Interviewer: The target is a DUF6457 domain-containing protein from Rothia, possibly just one domain of it. Its sequence is: MTEKSPHDLELARQFLAQLADRLNLDPALIGQTMPHLLSMTKHVAHGVVRPAAPLAAFLVGYAAGQAPGQDADEQVEGVRAALEQVEILIDEYKERADG

The starting binder is an antibody Fv: VH: QVQLQQSGADLVRPGASVKLSCTASGFTDDFIRIHWVKQRPEQGLEWIGRIELDDGDTKYAPKFQDKATLTADTSSNTAYLQLSSLTSEDTAVYYCGRGITQGSWGQGTTLTVSS VL: DIVMTQSQKLMSTSVGDRVSITCKASQIISDSLAWYQQKPGQSPKPLIYLASNRNTGVPDRFTGSGSGTDFTLTINNVQSDDLADYFCLQYRQYPFTFGAGTKLELK

Where do they meet?

Designer: On a helical surface of the target, with Lys42, His43 and His46 in one patch and an acid-rich stretch running from Glu84 to Asp98. The heavy chain reaches both, while the light chain rests around target Ile88. All structures and binding outcomes here come from computation, not measurement. Numbering is sequential along each chain, not an antibody scheme. Binder residues are marked heavy or light, and unmarked residues are the target's.

Interviewer: What happens with heavy F31Y/light R92L?

Designer: The modelled interface deteriorates. Heavy Phe31 in CDR-H1 lies against His43, His46, Gly47, Ile90 and Lys94, while light Arg92 in CDR-L3 hydrogen-bonds to Gln85 through its backbone. The mutant has no reliable pose. An added hydroxyl might crowd that niche, or losing a positive charge near an acidic surface might hurt, but the two cannot be separated.

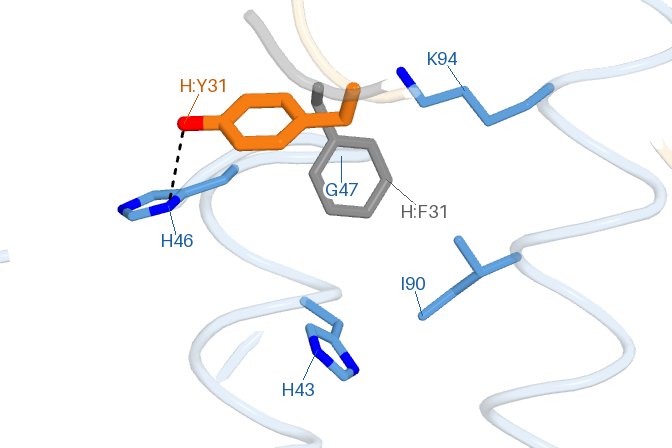
Heavy F31Y beside target His43, His46, Gly47, Ile90 and Lys94, with the old side chain gray, the new one orange and target residues blue. Only one of the repeated predictions is pictured each time, with dashes for its possible hydrogen bonds; a bond that most other predictions lack is treated as absent in the text.

Interviewer: And heavy T101R, in CDR-H3?

Designer: Predicted binding is essentially unchanged. Heavy Thr101 hydrogen-bonds to Glu95 through both backbone and side chain. Arginine merely rests against that glutamate, forming no salt bridge. Heavy Arg98 gains contact with Asp98 and heavy Gln102 stops packing against Glu95, so the starting design remains the current lead.

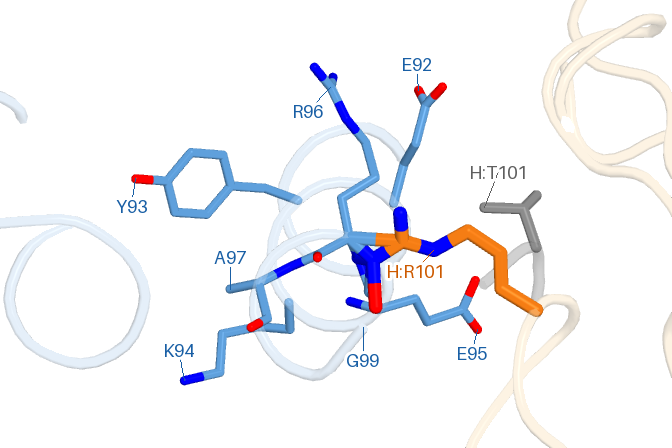
Heavy T101R with target residues including Glu92, Lys94, Glu95 and Arg96.

Interviewer: What about heavy I100L/T101M?

Designer: The modelled interface holds level. Both CDR-H3 positions keep their backbone hydrogen bonds to Glu95. Methionine gives up the threonine hydroxyl's bond but lies along Glu92 and Glu95, perhaps an even trade. Neither substitution is kept.

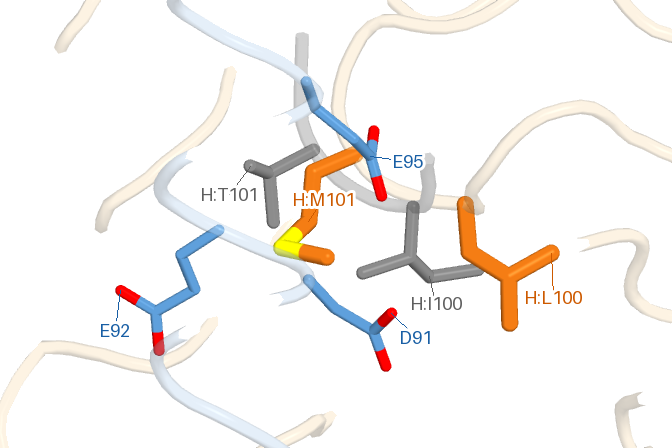
Heavy I100L/T101M near target Asp91, Glu92 and Glu95.

Interviewer: How does heavy D55S fare?

Designer: It is predicted to impair binding. Heavy Asp55 in CDR-H2 makes a salt bridge with Lys42 and a hydrogen bond to His43. The mutant cannot be placed with confidence, but serine is shorter and uncharged, so losing the pairing with lysine is a likely cause.

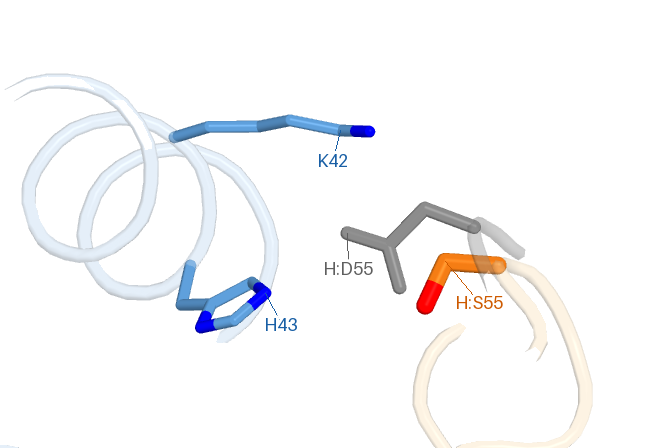
Heavy D55S beside target Lys42 and His43.

Interviewer: What does heavy H35R/light Y94K do?

Designer: This pair is predicted to destabilize the complex severely. Heavy His35 in CDR-H1 only grazes Asp91, and light Tyr94 in CDR-L3 lies against Glu84 and Ile88. Positive charges look suitable for an acidic helix, yet no dependable pose emerges. Arginine may be too long for its space, or lysine a poor replacement for the ring.

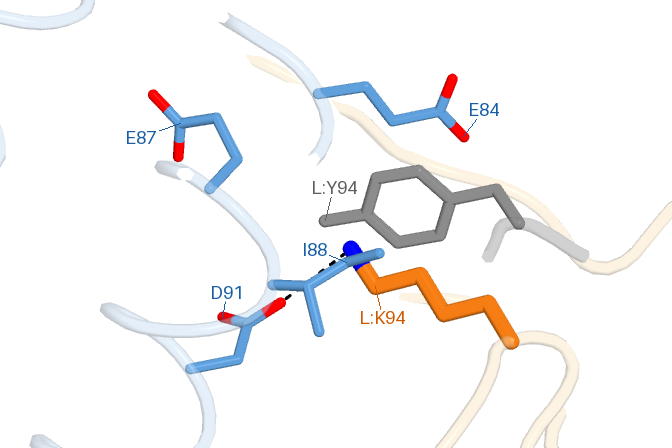
Light Y94K near target Glu84, Glu87, Ile88 and Asp91.

Interviewer: And heavy D55N/light Y94D?

Designer: The modelled interface gets worse, and the pose is uncertain. Asparagine keeps the shape of heavy Asp55 but lacks the charge that pairs with Lys42. Aspartate replaces the ring of light Tyr94 with an acid near Glu84. Either could be responsible.

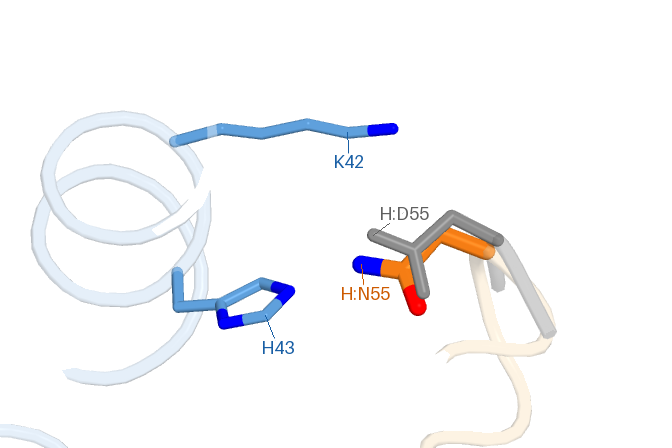
Heavy D55N, laid onto the earlier design's pose, with target Lys42 and His43.

Interviewer: What comes of heavy D54S/I100D?

Designer: Binding is predicted to be impaired. Heavy Asp54 in CDR-H2 sits at the fringe of Lys42 and His46, and heavy Ile100 holds Glu95 through its backbone. An aspartate near that glutamate could be repelled, though with paired substitutions and no trustworthy pose, that is conjecture.

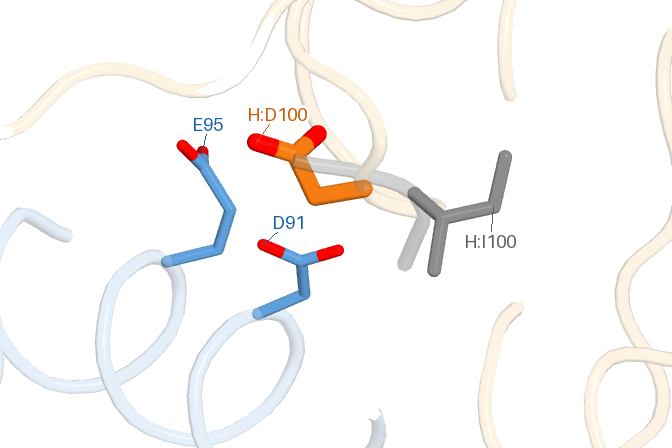
Heavy I100D near target Asp91 and Glu95.

Interviewer: How about heavy R33H/light Y49E?

Designer: The pair is predicted to destabilize the complex. Heavy Arg33 in CDR-H1 hydrogen-bonds to His43 and the backbone of Glu87, and forms a salt bridge with Glu87. Light Tyr49, a framework residue, only brushes Arg96. Histidine is shorter and mostly neutral, and glutamate adds negative charge facing an acid-rich target. The mutant's placement is too uncertain to say which matters.

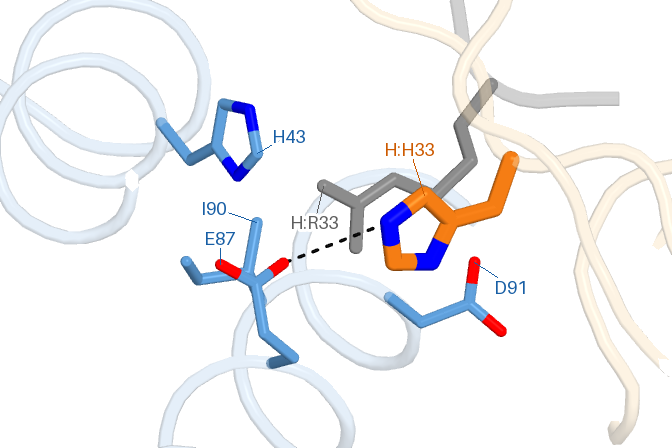
Heavy R33H among target His43, Glu87, Ile90 and Asp91.

Interviewer: What about heavy I100V/G103H?

Designer: The modelled interface improves. Heavy Val100 keeps the backbone bond to Glu95. Heavy Gly103 in CDR-H3 hardly reaches the target, whereas histidine hydrogen-bonds to the backbone of Glu95 and lies against Glu95 and Asp98. Heavy Arg33 also gains contact with Asp91, and heavy Arg98 with Asp98. Fuller coverage of the helix's end may explain it, though the credit belongs to the pair. This mutant becomes the current lead.

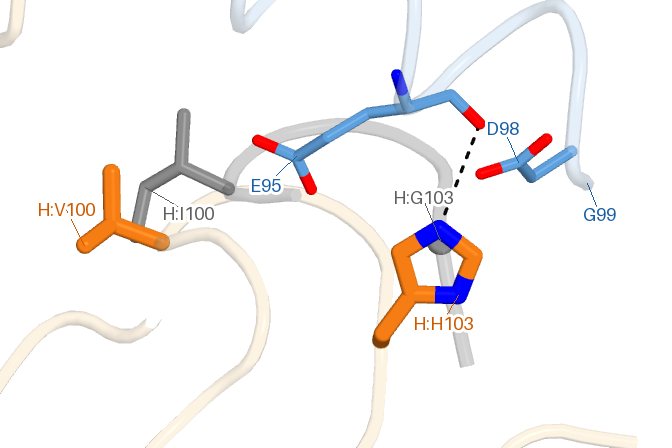
Heavy I100V/G103H beside target Glu95, Asp98 and Gly99.

Interviewer: On that background, what does heavy D55Q do?

Designer: It is predicted to impair binding. Glutamine hydrogen-bonds to Ser39, abandoning the aspartate's bonds to Lys42 and His43. Heavy Asp30 gains a hydrogen bond to His46, but heavy Phe31 slips off His46 and Gly47. Serine, asparagine and glutamine all lack the negative charge here, and each appears in a poorer mutant, which suggests the salt bridge matters.

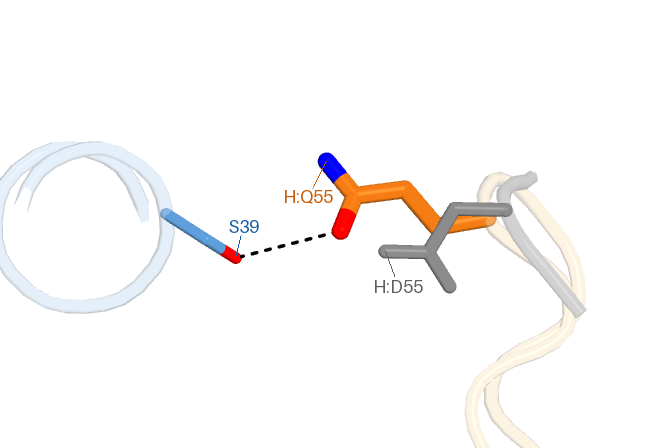
Heavy D55Q with target Ser39, the old binder laid onto the new pose.

Interviewer: And heavy R33Y?

Designer: This substitution is predicted to stabilize the complex. In the current lead, heavy Arg33 forms salt bridges with Glu87 and Asp91 and a hydrogen bond to His43. Tyrosine gives those up, hydrogen-bonds to Glu87 and lays its ring against Ile90 and Asp91. Heavy Arg98 now pairs with Asp91, so that acid still has a partner, which may make the exchange affordable. Heavy Tyr33 is carried forward.

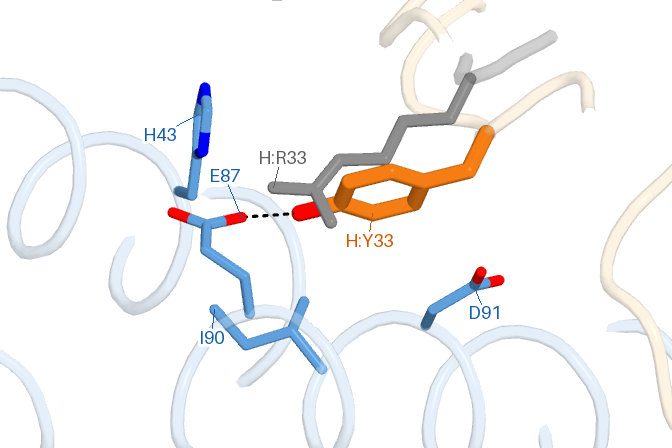
Heavy R33Y among target His43, Glu87, Ile90 and Asp91.

Interviewer: What happens with heavy E52N/D54W?

Designer: Binding is predicted to improve. At heavy position 52 in CDR-H2, asparagine skims His43 just as glutamate does. Heavy Asp54 scarcely meets His46, but tryptophan spreads across Lys42, His43 and His46 and hydrogen-bonds to His46. A broad ring suits histidine rings and the carbon stretch of lysine. That is the visible gain, although removing acids may also contribute. Both substitutions join the current lead.

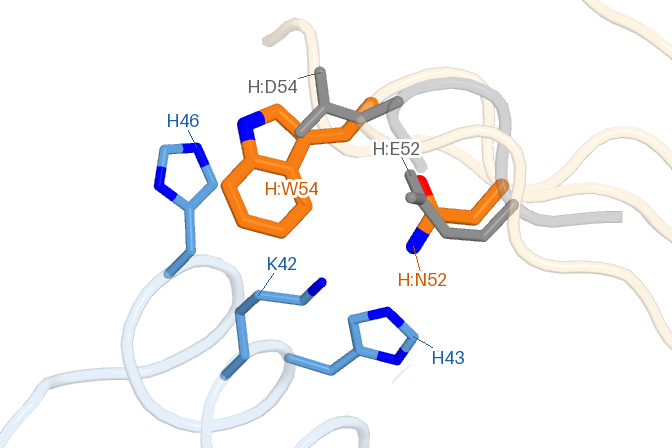
Heavy E52N/D54W beside target Lys42, His43 and His46.

Interviewer: What if CDR-H3 reverts, with heavy V100I/H103G?

Designer: The modelled interface is about as good as before. Glycine loses the histidine's side-chain contacts with Glu95 and Asp98, but both positions still bond to Glu95 through the backbone. The earlier benefit therefore seems to depend on the surrounding sequence. The current lead keeps heavy Val100 and His103.

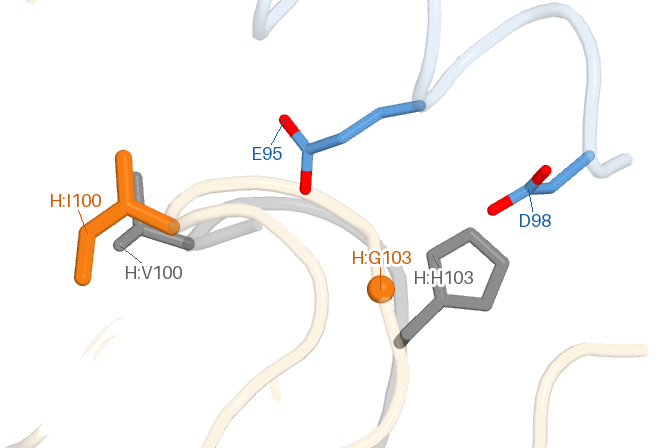
Heavy V100I/H103G near target Glu95 and Asp98.

Interviewer: How does heavy N52L fare?

Designer: The modelled interface improves. Where asparagine only skirts His43, leucine sits against it. A compact nonpolar side chain plausibly fills the gap without burying an unpartnered amide. Heavy Leu52 enters the current lead.

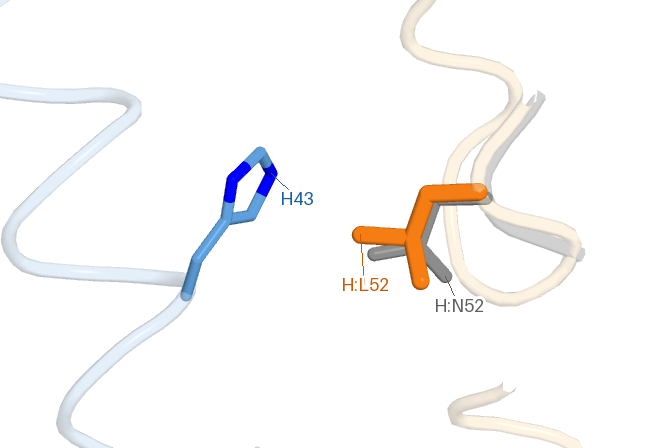
Heavy N52L beside target His43.

Interviewer: And heavy Y33E?

Designer: It is predicted to impair binding greatly. Glutamate loses the tyrosine's hydrogen bond to Glu87 and its contact with Ile90, and presses a negative charge against Asp91. Repulsion is the likely cause. New hydrogen bonds elsewhere, including heavy Thr28 to Asp98 and heavy Asp30 to His46, do not compensate.

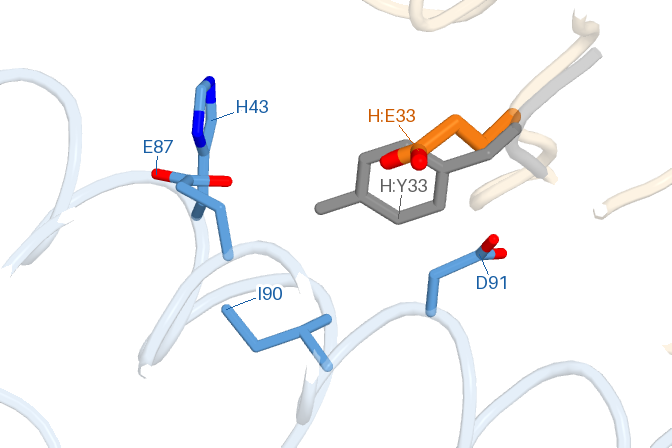
Heavy Y33E among target His43, Glu87, Ile90 and Asp91.

Interviewer: What about heavy L52Y?

Designer: The modelled interface deteriorates sharply. Tyrosine still lies against His43 and even adds a hydrogen bond to His46. However, heavy Trp54 loses contact with His43, and heavy Tyr33 with Ile90. The larger ring appears to displace its neighbours from a space that leucine fits.

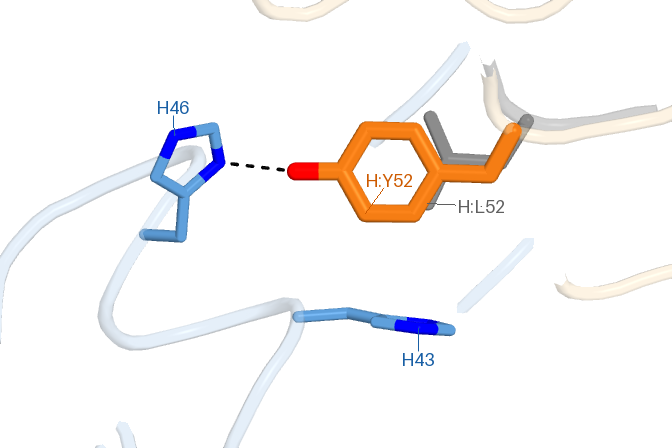
Heavy L52Y beside target His43 and His46.

Interviewer: What does heavy Y33N do?

Designer: Predicted binding stays about the same. Asparagine touches Asp91 but loses the tyrosine's contacts with Glu87 and Ile90. New hydrogen bonds from heavy Asp30 to His46 and from heavy His103 to the backbone of Glu95 may offset that. So the ring seems dispensable here, and the trouble with glutamate is more probably its charge. The current lead retains tyrosine.

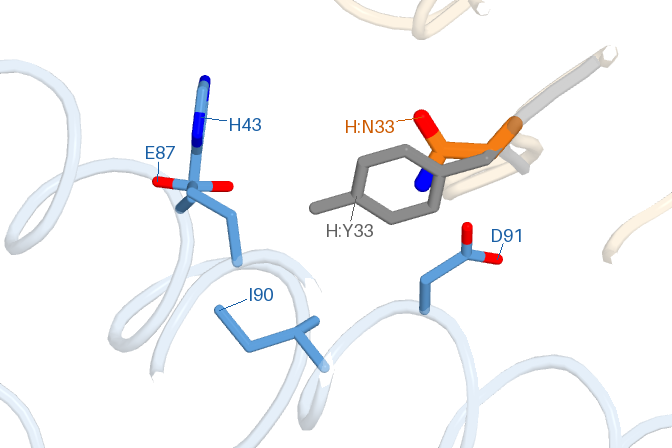
Heavy Y33N among target His43, Glu87, Ile90 and Asp91.

Interviewer: And light Y94I?

Designer: It is predicted to destabilize the complex. Light Tyr94 covers Glu84 and Ile88, while isoleucine only just reaches Glu84 and leaves Ile88. Being hydrophobic is apparently not enough without the ring's reach. The poorer mutants carrying lysine or aspartate here fit that reading, though each has another substitution.

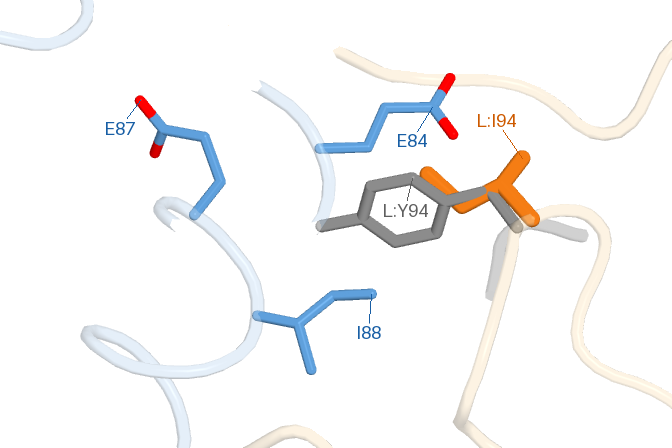
Light Y94I near target Glu84, Glu87 and Ile88.

Interviewer: Which design comes out best overall?

Designer: The one carrying heavy R33Y/E52L/D54W/I100V/G103H, with the light chain unchanged. It is predicted to improve binding greatly over the start, and its interface is modelled with confidence. Its sequence is: VH: QVQLQQSGADLVRPGASVKLSCTASGFTDDFIYIHWVKQRPEQGLEWIGRILLWDGDTKYAPKFQDKATLTADTSSNTAYLQLSSLTSEDTAVYYCGRGVTQHSWGQGTTLTVSS VL: DIVMTQSQKLMSTSVGDRVSITCKASQIISDSLAWYQQKPGQSPKPLIYLASNRNTGVPDRFTGSGSGTDFTLTINNVQSDDLADYFCLQYRQYPFTFGAGTKLELK

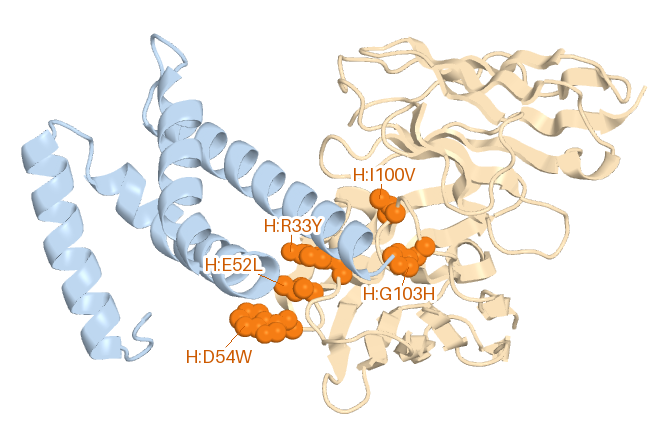
The whole final complex, with the target pale blue, the binder pale orange and side chains that differ from the start as orange spheres.

Interviewer: So what does this target want from a binder?

Designer: Around Lys42, His43 and His46, the predictions favor an aspartate at heavy 55 for the salt bridge, a compact leucine at heavy 52 and a broad tryptophan at heavy 54, though the tryptophan's effect is never isolated. Heavy Phe31 spans from this patch to Ile90 and Lys94.

Along the acidic helix, they favor tyrosine at heavy 33, with asparagine comparable, while heavy Arg98 pairs with Asp91 and Asp98. CDR-H3 holds Glu95 largely through its backbone and tolerates several side chains. Light 94 does best with its tyrosine over Glu84 and Ile88.

They disfavor an acid at heavy 33, a neutral replacement at heavy 55, a bulky ring at heavy 52 and loss of the ring at light 94. Simply adding positive charge near the target's acids brings no predicted gain in these mutants, so a side chain apparently has to fit its space as well.